A tyrosine nestled against the binder's CDR2 loop marks this site on a DUF3192 domain-containing protein from Gammaproteobacteria.

Target: MTARMLFIVVLFYSSTWASAMTAEQAHNLIQQQTPELLGDGSQLVSVYFFGKSHDLSVVGLERVGDDYLPIRWLVIIESQSVLGWYYPTEEFPVRFENGHLIFPKGTLVEDVNLLPHPPANITLENRVIPFYPASSTR

Starting nanobody: QVQLVESGGGLVQPGGSLRLSCVASGFDVGRSFMNWFRQAPGKEREFVAGVTSLSGGTYYADSVKGRFTVSRDDAKNTVYLQMNSLKPEDTGVYYCKRVGIRPSLDLWGQGTQVTVSS

Computed backbone of the complex, before any changes:
Amino acid sequence: MTARMLFIVVLFYSSTWASAMTAEQAHNLIQQQTPELLGDGSQLVSVYFFGKSHDLSVVGLERVGDDYLPIRWLVIIESQSVLGWYYPTEEFPVRFENGHLIFPKGTLVEDVNLLPHPPANITLENRVIPFYPASSTR
Amino acid sequence: QVQLVESGGGLVQPGGSLRLSCVASGFDVGRSFMNWFRQAPGKEREFVAGVTSLSGGTYYADSVKGRFTVSRDDAKNTVYLQMNSLKPEDTGVYYCKRVGIRPSLDLWGQGTQVTVSS
């Protein structure tokens, strides 16, 4: 068997690994660029990566709020820059794939295509969830 | 259709241990905040411990930190509360709760009795 087959396997693995954003990397970008989303540090914060399509990455941010209620943002990152977020979101997607947010079966949601740019609103479970550009919070 | 069922309560001596289980039906425990509450006779329900959605981060009331551990098994759709170094003041009915985005969307189990007595 030729060295080309081993090279192809390595490239596929390296390409997949190199295109992923870790939860730690997403947290660091949010802390650096939009730290107000993390609060004052008194609450438990969780960050989730749902996928990347073209230059867009979709990240979930979740805080344990007062009375132990969840507070959730769906953060949209382009390359290494936070573009903005959808807030408040009642449900997270399962994944972001081929430009689309994929929600759990049974979720009442219109098709959500974030390409070429995030729509101004998404409708999820009969609620309109607006997009907040990162620059608008300043 | 949507249901939470607690089990594992009982009578235990001070310093003992118990493990509570909360089995969920009709939804995925990993996609909601899941909390444990307890209620002593004549008192209001009080928060004990919880686990976040997806990442499984845990949080605790000050009175149980270091003694209680909450965990989640997504394959069994079950949340656990491991209670160690039990004290008489831990006595009460322990409730599992799926936290809604609003209080009207909360789901409670029926509870399991924990009694810590010599």

That tyrosine, target Y48, belongs to a surface of strands bordered by a loop carrying the acidic E90 and E91. All structures and outcomes here are computed predictions, untested by experiment. Each round edits the parent, the best binder so far; contacts run from binder residues to target residues.

Q: In CDR2, G57 only grazes target L44. What does G57K do?

A: It is expected to enhance affinity and is kept. K57 packs against L44 and hydrogen-bonds to the V45 backbone, probably reaching a surface that glycine cannot.

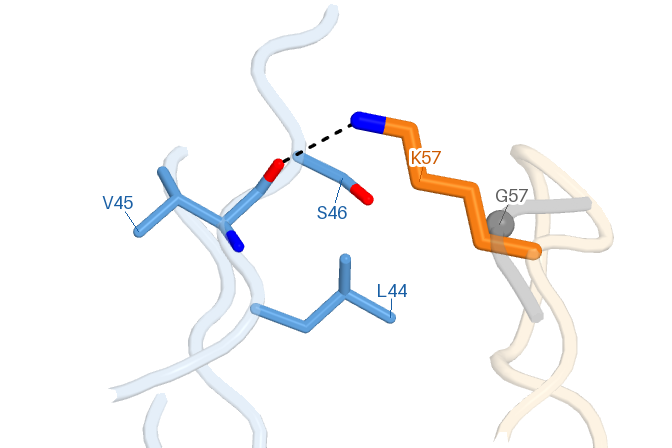
G57K beside target L44, V45 and S46, with the old side chain gray, the new orange and target residues blue. In every panel, a dashed line is a polar contact in that particular model; some don't hold up in repeat predictions, and the text doesn't count them.

Q: In CDR3, I101 rests on target E90, while R102 forms a salt bridge with E90 and lies against the like-charged R127. How does I101V/R102K fare?

A: It ranks worse. V101 still touches E90, but K102 loses that partner while staying near R127. The lost polar contact may matter, though neither edit is isolated.

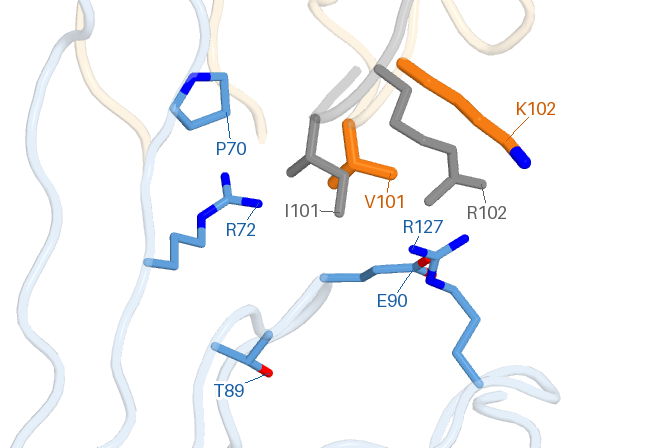
I101V/R102K near target E90 and R127.

Q: CDR1's F33 covers target E62, V64, L69 and P70; binder S53 hydrogen-bonds to E62, and S55 to S46 and Y48. What about F33I/S53Y/S55K?

A: The predicted effect is strongly negative. The binder cannot be placed reliably, so its new contacts are unknown. Larger replacements for the serines may crowd CDR2.

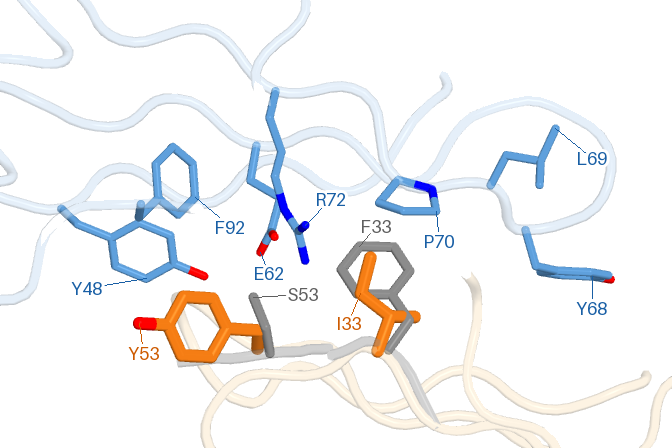
F33I and S53Y overlaid on the parent's pose, near target Y48, E62 and P70.

Q: T52 skims target S46, E62 and V64, G56 has no stable partner, and K57 holds L44 and V45. What follows from T52K/G56N/K57P?

A: This variant ranks far worse, with no dependable binding geometry. Burying a lysine or constraining the loop with proline could be responsible.

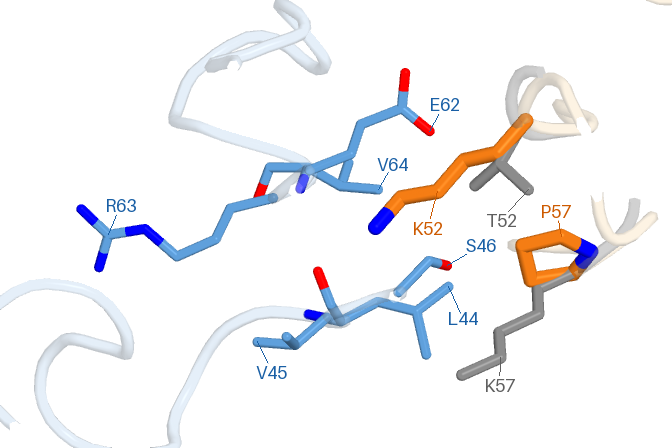
T52K and K57P overlaid on the parent's pose, near target L44, V45 and E62.

Q: With T52 just brushing target S46, E62 and V64, what does T52M do?

A: The predicted effect is positive, and M52 joins the parent. It packs against those residues and L44, suggesting that a flexible, uncharged chain fills space threonine leaves open.

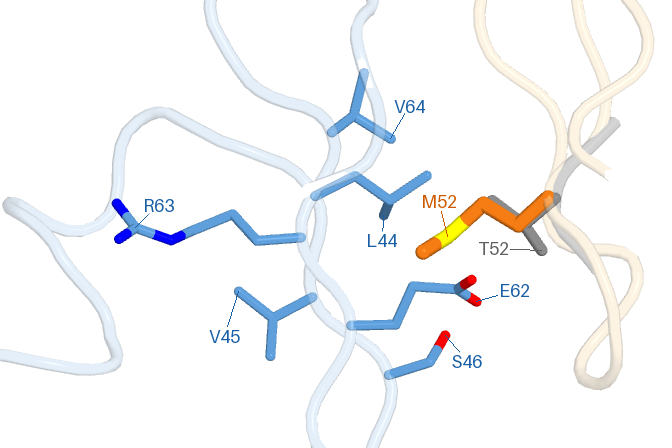
T52M among target L44, S46, E62 and V64.

Q: F33 touches target E62, V64 and P70, G100 grazes L69 and P70, and R102 pairs with E90. How does F33I/G100R/R102T compare?

A: It ranks about level, so the parent stays. R100 makes salt bridges to E90 and E91 but approaches the target's positive R72; T102 hydrogen-bonds to E90, and I33 loses V64. Gains and losses may cancel.

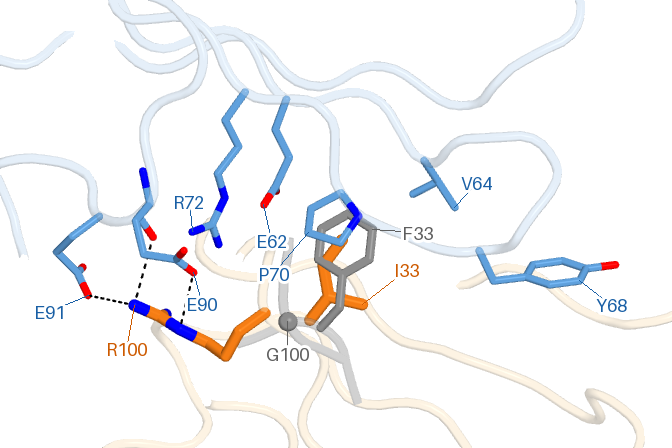
F33I and G100R near target E62, R72, E90 and E91.

Q: V99 lies against target L69 and P70, G100 skims both, and I101 meets P70 and E90. What about V99A/G100R/I101V?

A: Together these edits are expected to enhance affinity, and all are kept. A99 retains L69, R100 bridges to E90 and E91, and V101 touches P70, R72 and E90, bonding to E90 through its own backbone. Smaller neighbors may help arginine settle against the acidic loop, but no edit earns the credit alone.

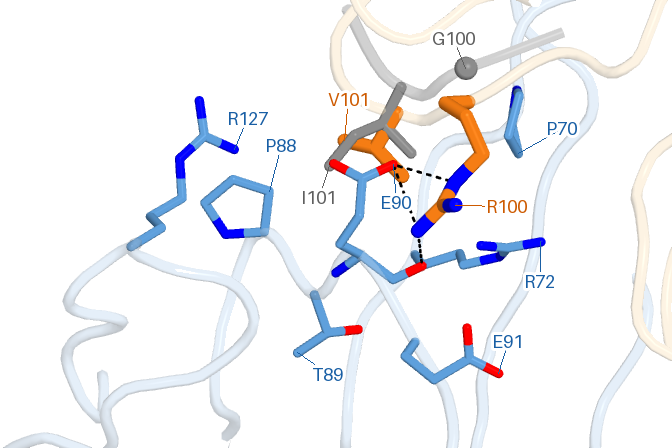
G100R and I101V near target P70, R72, E90 and E91.

Q: K57 holds target L44 and V45, A99 touches L69, and R102 engages E90, R127 and the E125 backbone. What does K57Q/A99L/R102Y do?

A: The predicted effect is negative. Q57 adds a hydrogen bond to S46 and L99 reaches P70, while Y102 lies against P88 and R127 without the salt bridge or E125 bond. That loss, or bulk at binder position 99, may outweigh the additions.

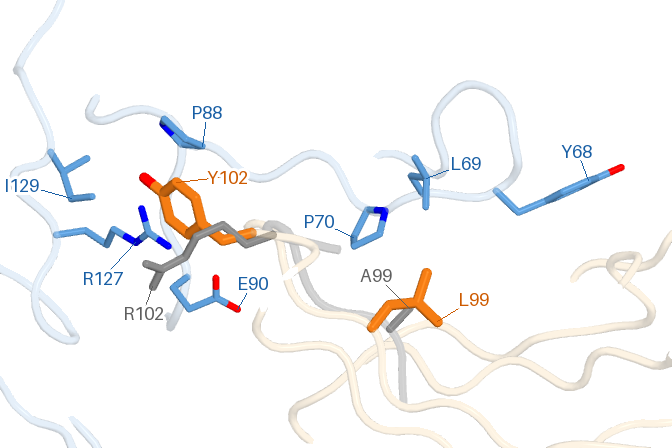
A99L and R102Y near target L69, P88, E90 and R127.

Q: K57 and A99 have those same partners, and V101 sits against target P70, R72 and E90. How does K57N/A99V/V101T fare?

A: It ranks worse. N57 trades L44 and V45 for a bond to S46, V99 adds P70, and T101 gains an E90 hydrogen bond but leaves R72. Shorter reach at binder position 57 is one plausible cause.

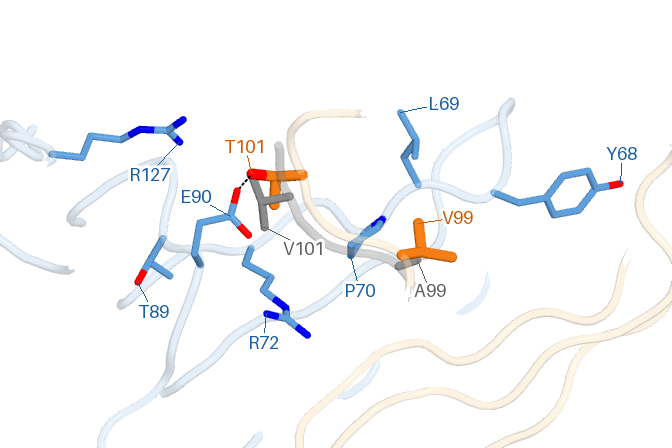
A99V and V101T near target L69, P70, R72 and E90.

Q: V101 also bonds to target E90 through its backbone. What happens with V101I alone?

A: The predicted effect is neutral, and valine stays. I101 shifts toward P88 and T89, still touching E90 but losing that bond. Either branched hydrophobic residue seems acceptable.

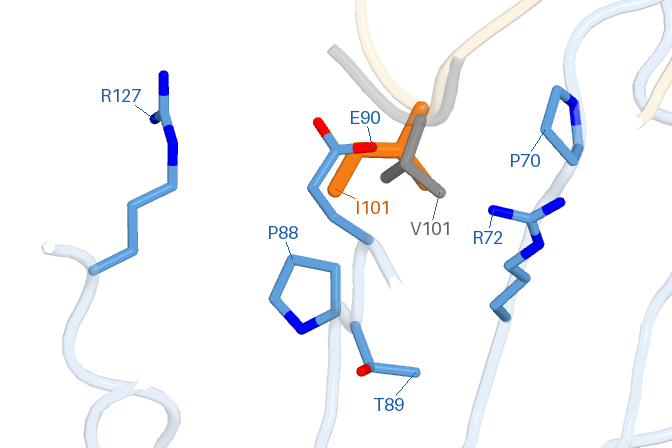
V101I near target P88, T89 and E90.

Q: CDR1's R31 pairs with target E91, bonds to the F92 and P93 backbones and touches V94 and P104. Binder L105 meets E90, and D106 grazes L69. What about R31I/L105M/D106W?

A: Affinity is expected to change little, and the parent stands. I31 keeps only target P104, M105 stays on E90, and W106 leans on L69. New packing may offset the polar losses, or those bonds may contribute little.

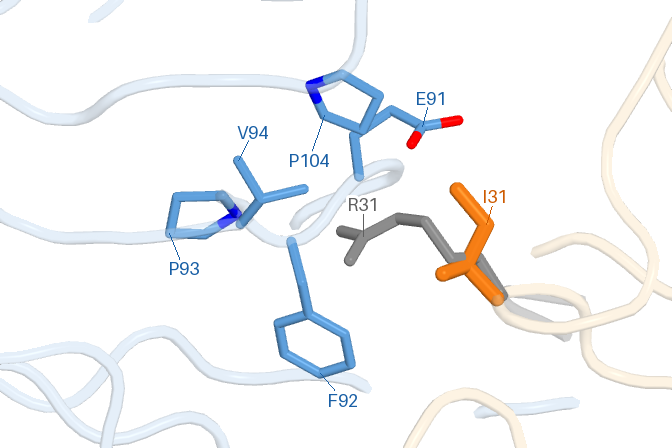
R31I near target E91, F92, P93 and P104.

Q: F33 spans target E62, V64, L69 and P70, while D106 hardly reaches L69. What does F33I/D106G do?

A: It ranks better and becomes the parent. I33 keeps only E62 and P70, and G106 makes no lasting contact, so the contacts do not readily explain the gain. Removing a negative charge or loosening CDR3 might help.

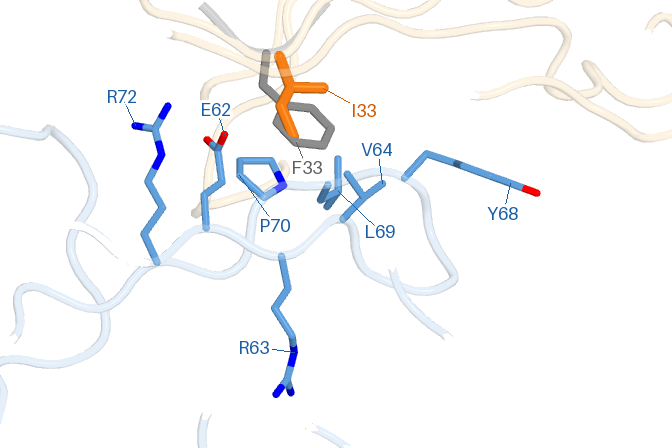
F33I near target E62, V64, L69 and P70.

Q: M52 nestles among target L44, V45, S46, E62 and V64. How does M52W compare?

A: It is expected to reduce affinity. W52 keeps those partners and adds R63, but binder K57 loses L44 and V45, and S53 loses its backbone bond to E62. The rigid ring probably displaces its neighbors.

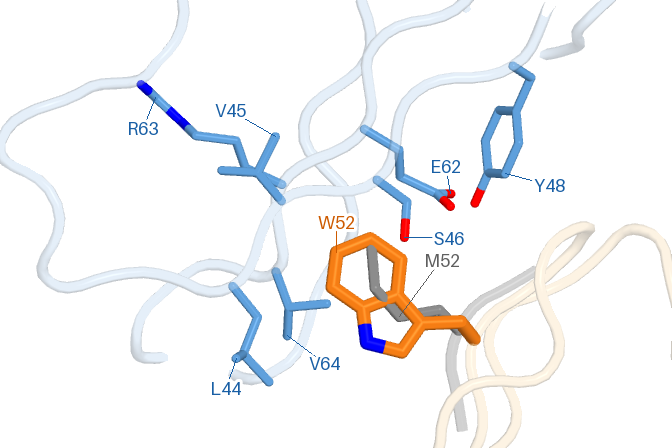
M52W among target L44, V45, E62 and R63.

Q: In CDR1, S32 brushes target R72 and N35 hydrogen-bonds to the Y68 backbone. What follows from S32G/N35S?

A: The predicted effect is negative. G32 still brushes R72, but S35 has no stable contact. Serine may be too short to reach Y68, though glycine's flexibility could also cost something.

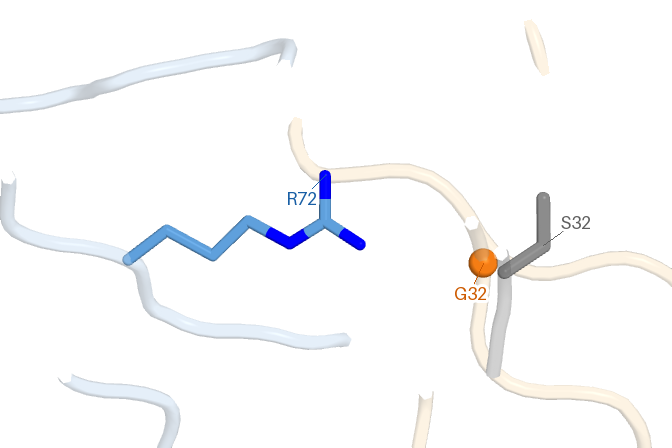
S32G beside target R72.

Q: R102 pairs with target E90, bonds to the E125 backbone and lies against R127. What does R102S do?

A: It ranks about the same, and arginine stays. S102 hydrogen-bonds to E90 through side chain and backbone. A side-chain bond to E90 may matter more than charge: threonine also makes one, whereas lysine and tyrosine, both in poorer variants, do not.

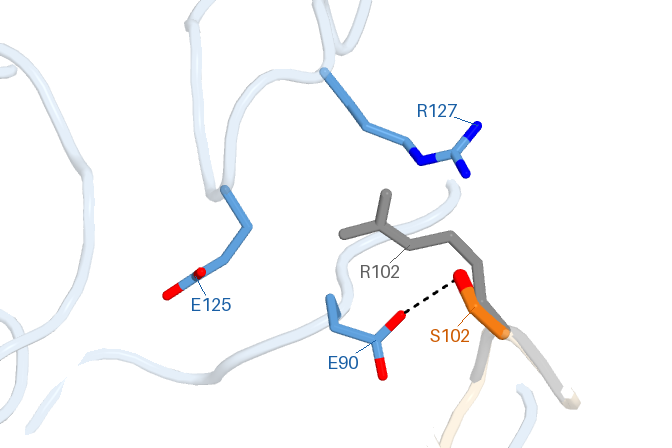
R102S near target E90, E125 and R127.

Q: S53 hydrogen-bonds to target E62 and R72. What about S53I?

A: The predicted effect is neutral, leaving the parent unchanged. I53 packs against Y48, E62, R72 and F92, and its backbone bonds to Y48, apparently compensating for serine's lost bonds.

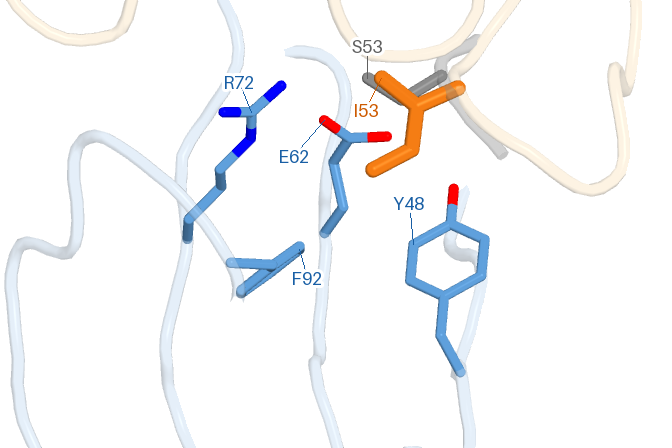
S53I among target Y48, E62, R72 and F92.

The best design comes from round 12 and carries F33I/T52M/G57K/V99A/G100R/I101V/D106G. It ranks far better than the start, with a confidently predicted interface.

Final nanobody: QVQLVESGGGLVQPGGSLRLSCVASGFDVGRSIMNWFRQAPGKEREFVAGVMSLSGKTYYADSVKGRFTVSRDDAKNTVYLQMNSLKPEDTGVYYCKRARVRPSLGLWGQGTQVTVSS

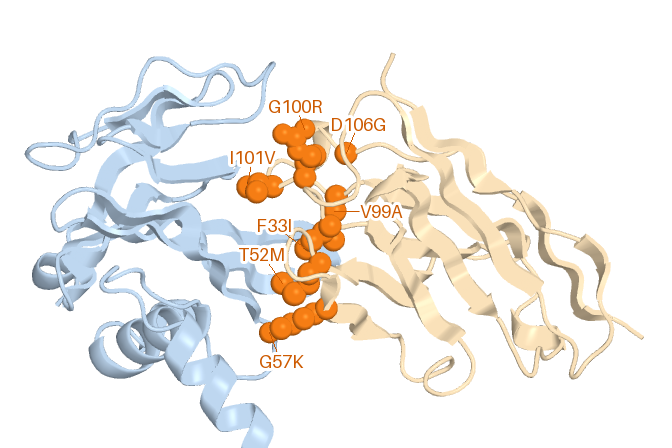
The final complex, with the target pale blue, the binder pale orange and side chains that differ from the start as orange spheres.

The predictions most clearly favor two CDR2 features, each supported by a single edit: a flexible hydrophobic residue at 52, between target L44 and V64, and a long side chain at 57 that reaches L44 and the V45 backbone. Binder L54 and S55 cover target Y48, while binder N35, F47 and Y59 hold Y68, though their separate contributions are untested.

In CDR3, the predictions favor small A99, positive R100 and branched V101 as a set, with the latter two against target E90, and either arginine or serine at 102. I33 and G106 are favored as a pair. They argue against tryptophan at 52, shortening 32 and 35 together, and CDR2 combinations that bring in bulk and charge at 53 and 55, or lysine at 52 with asparagine at 56 and proline at 57.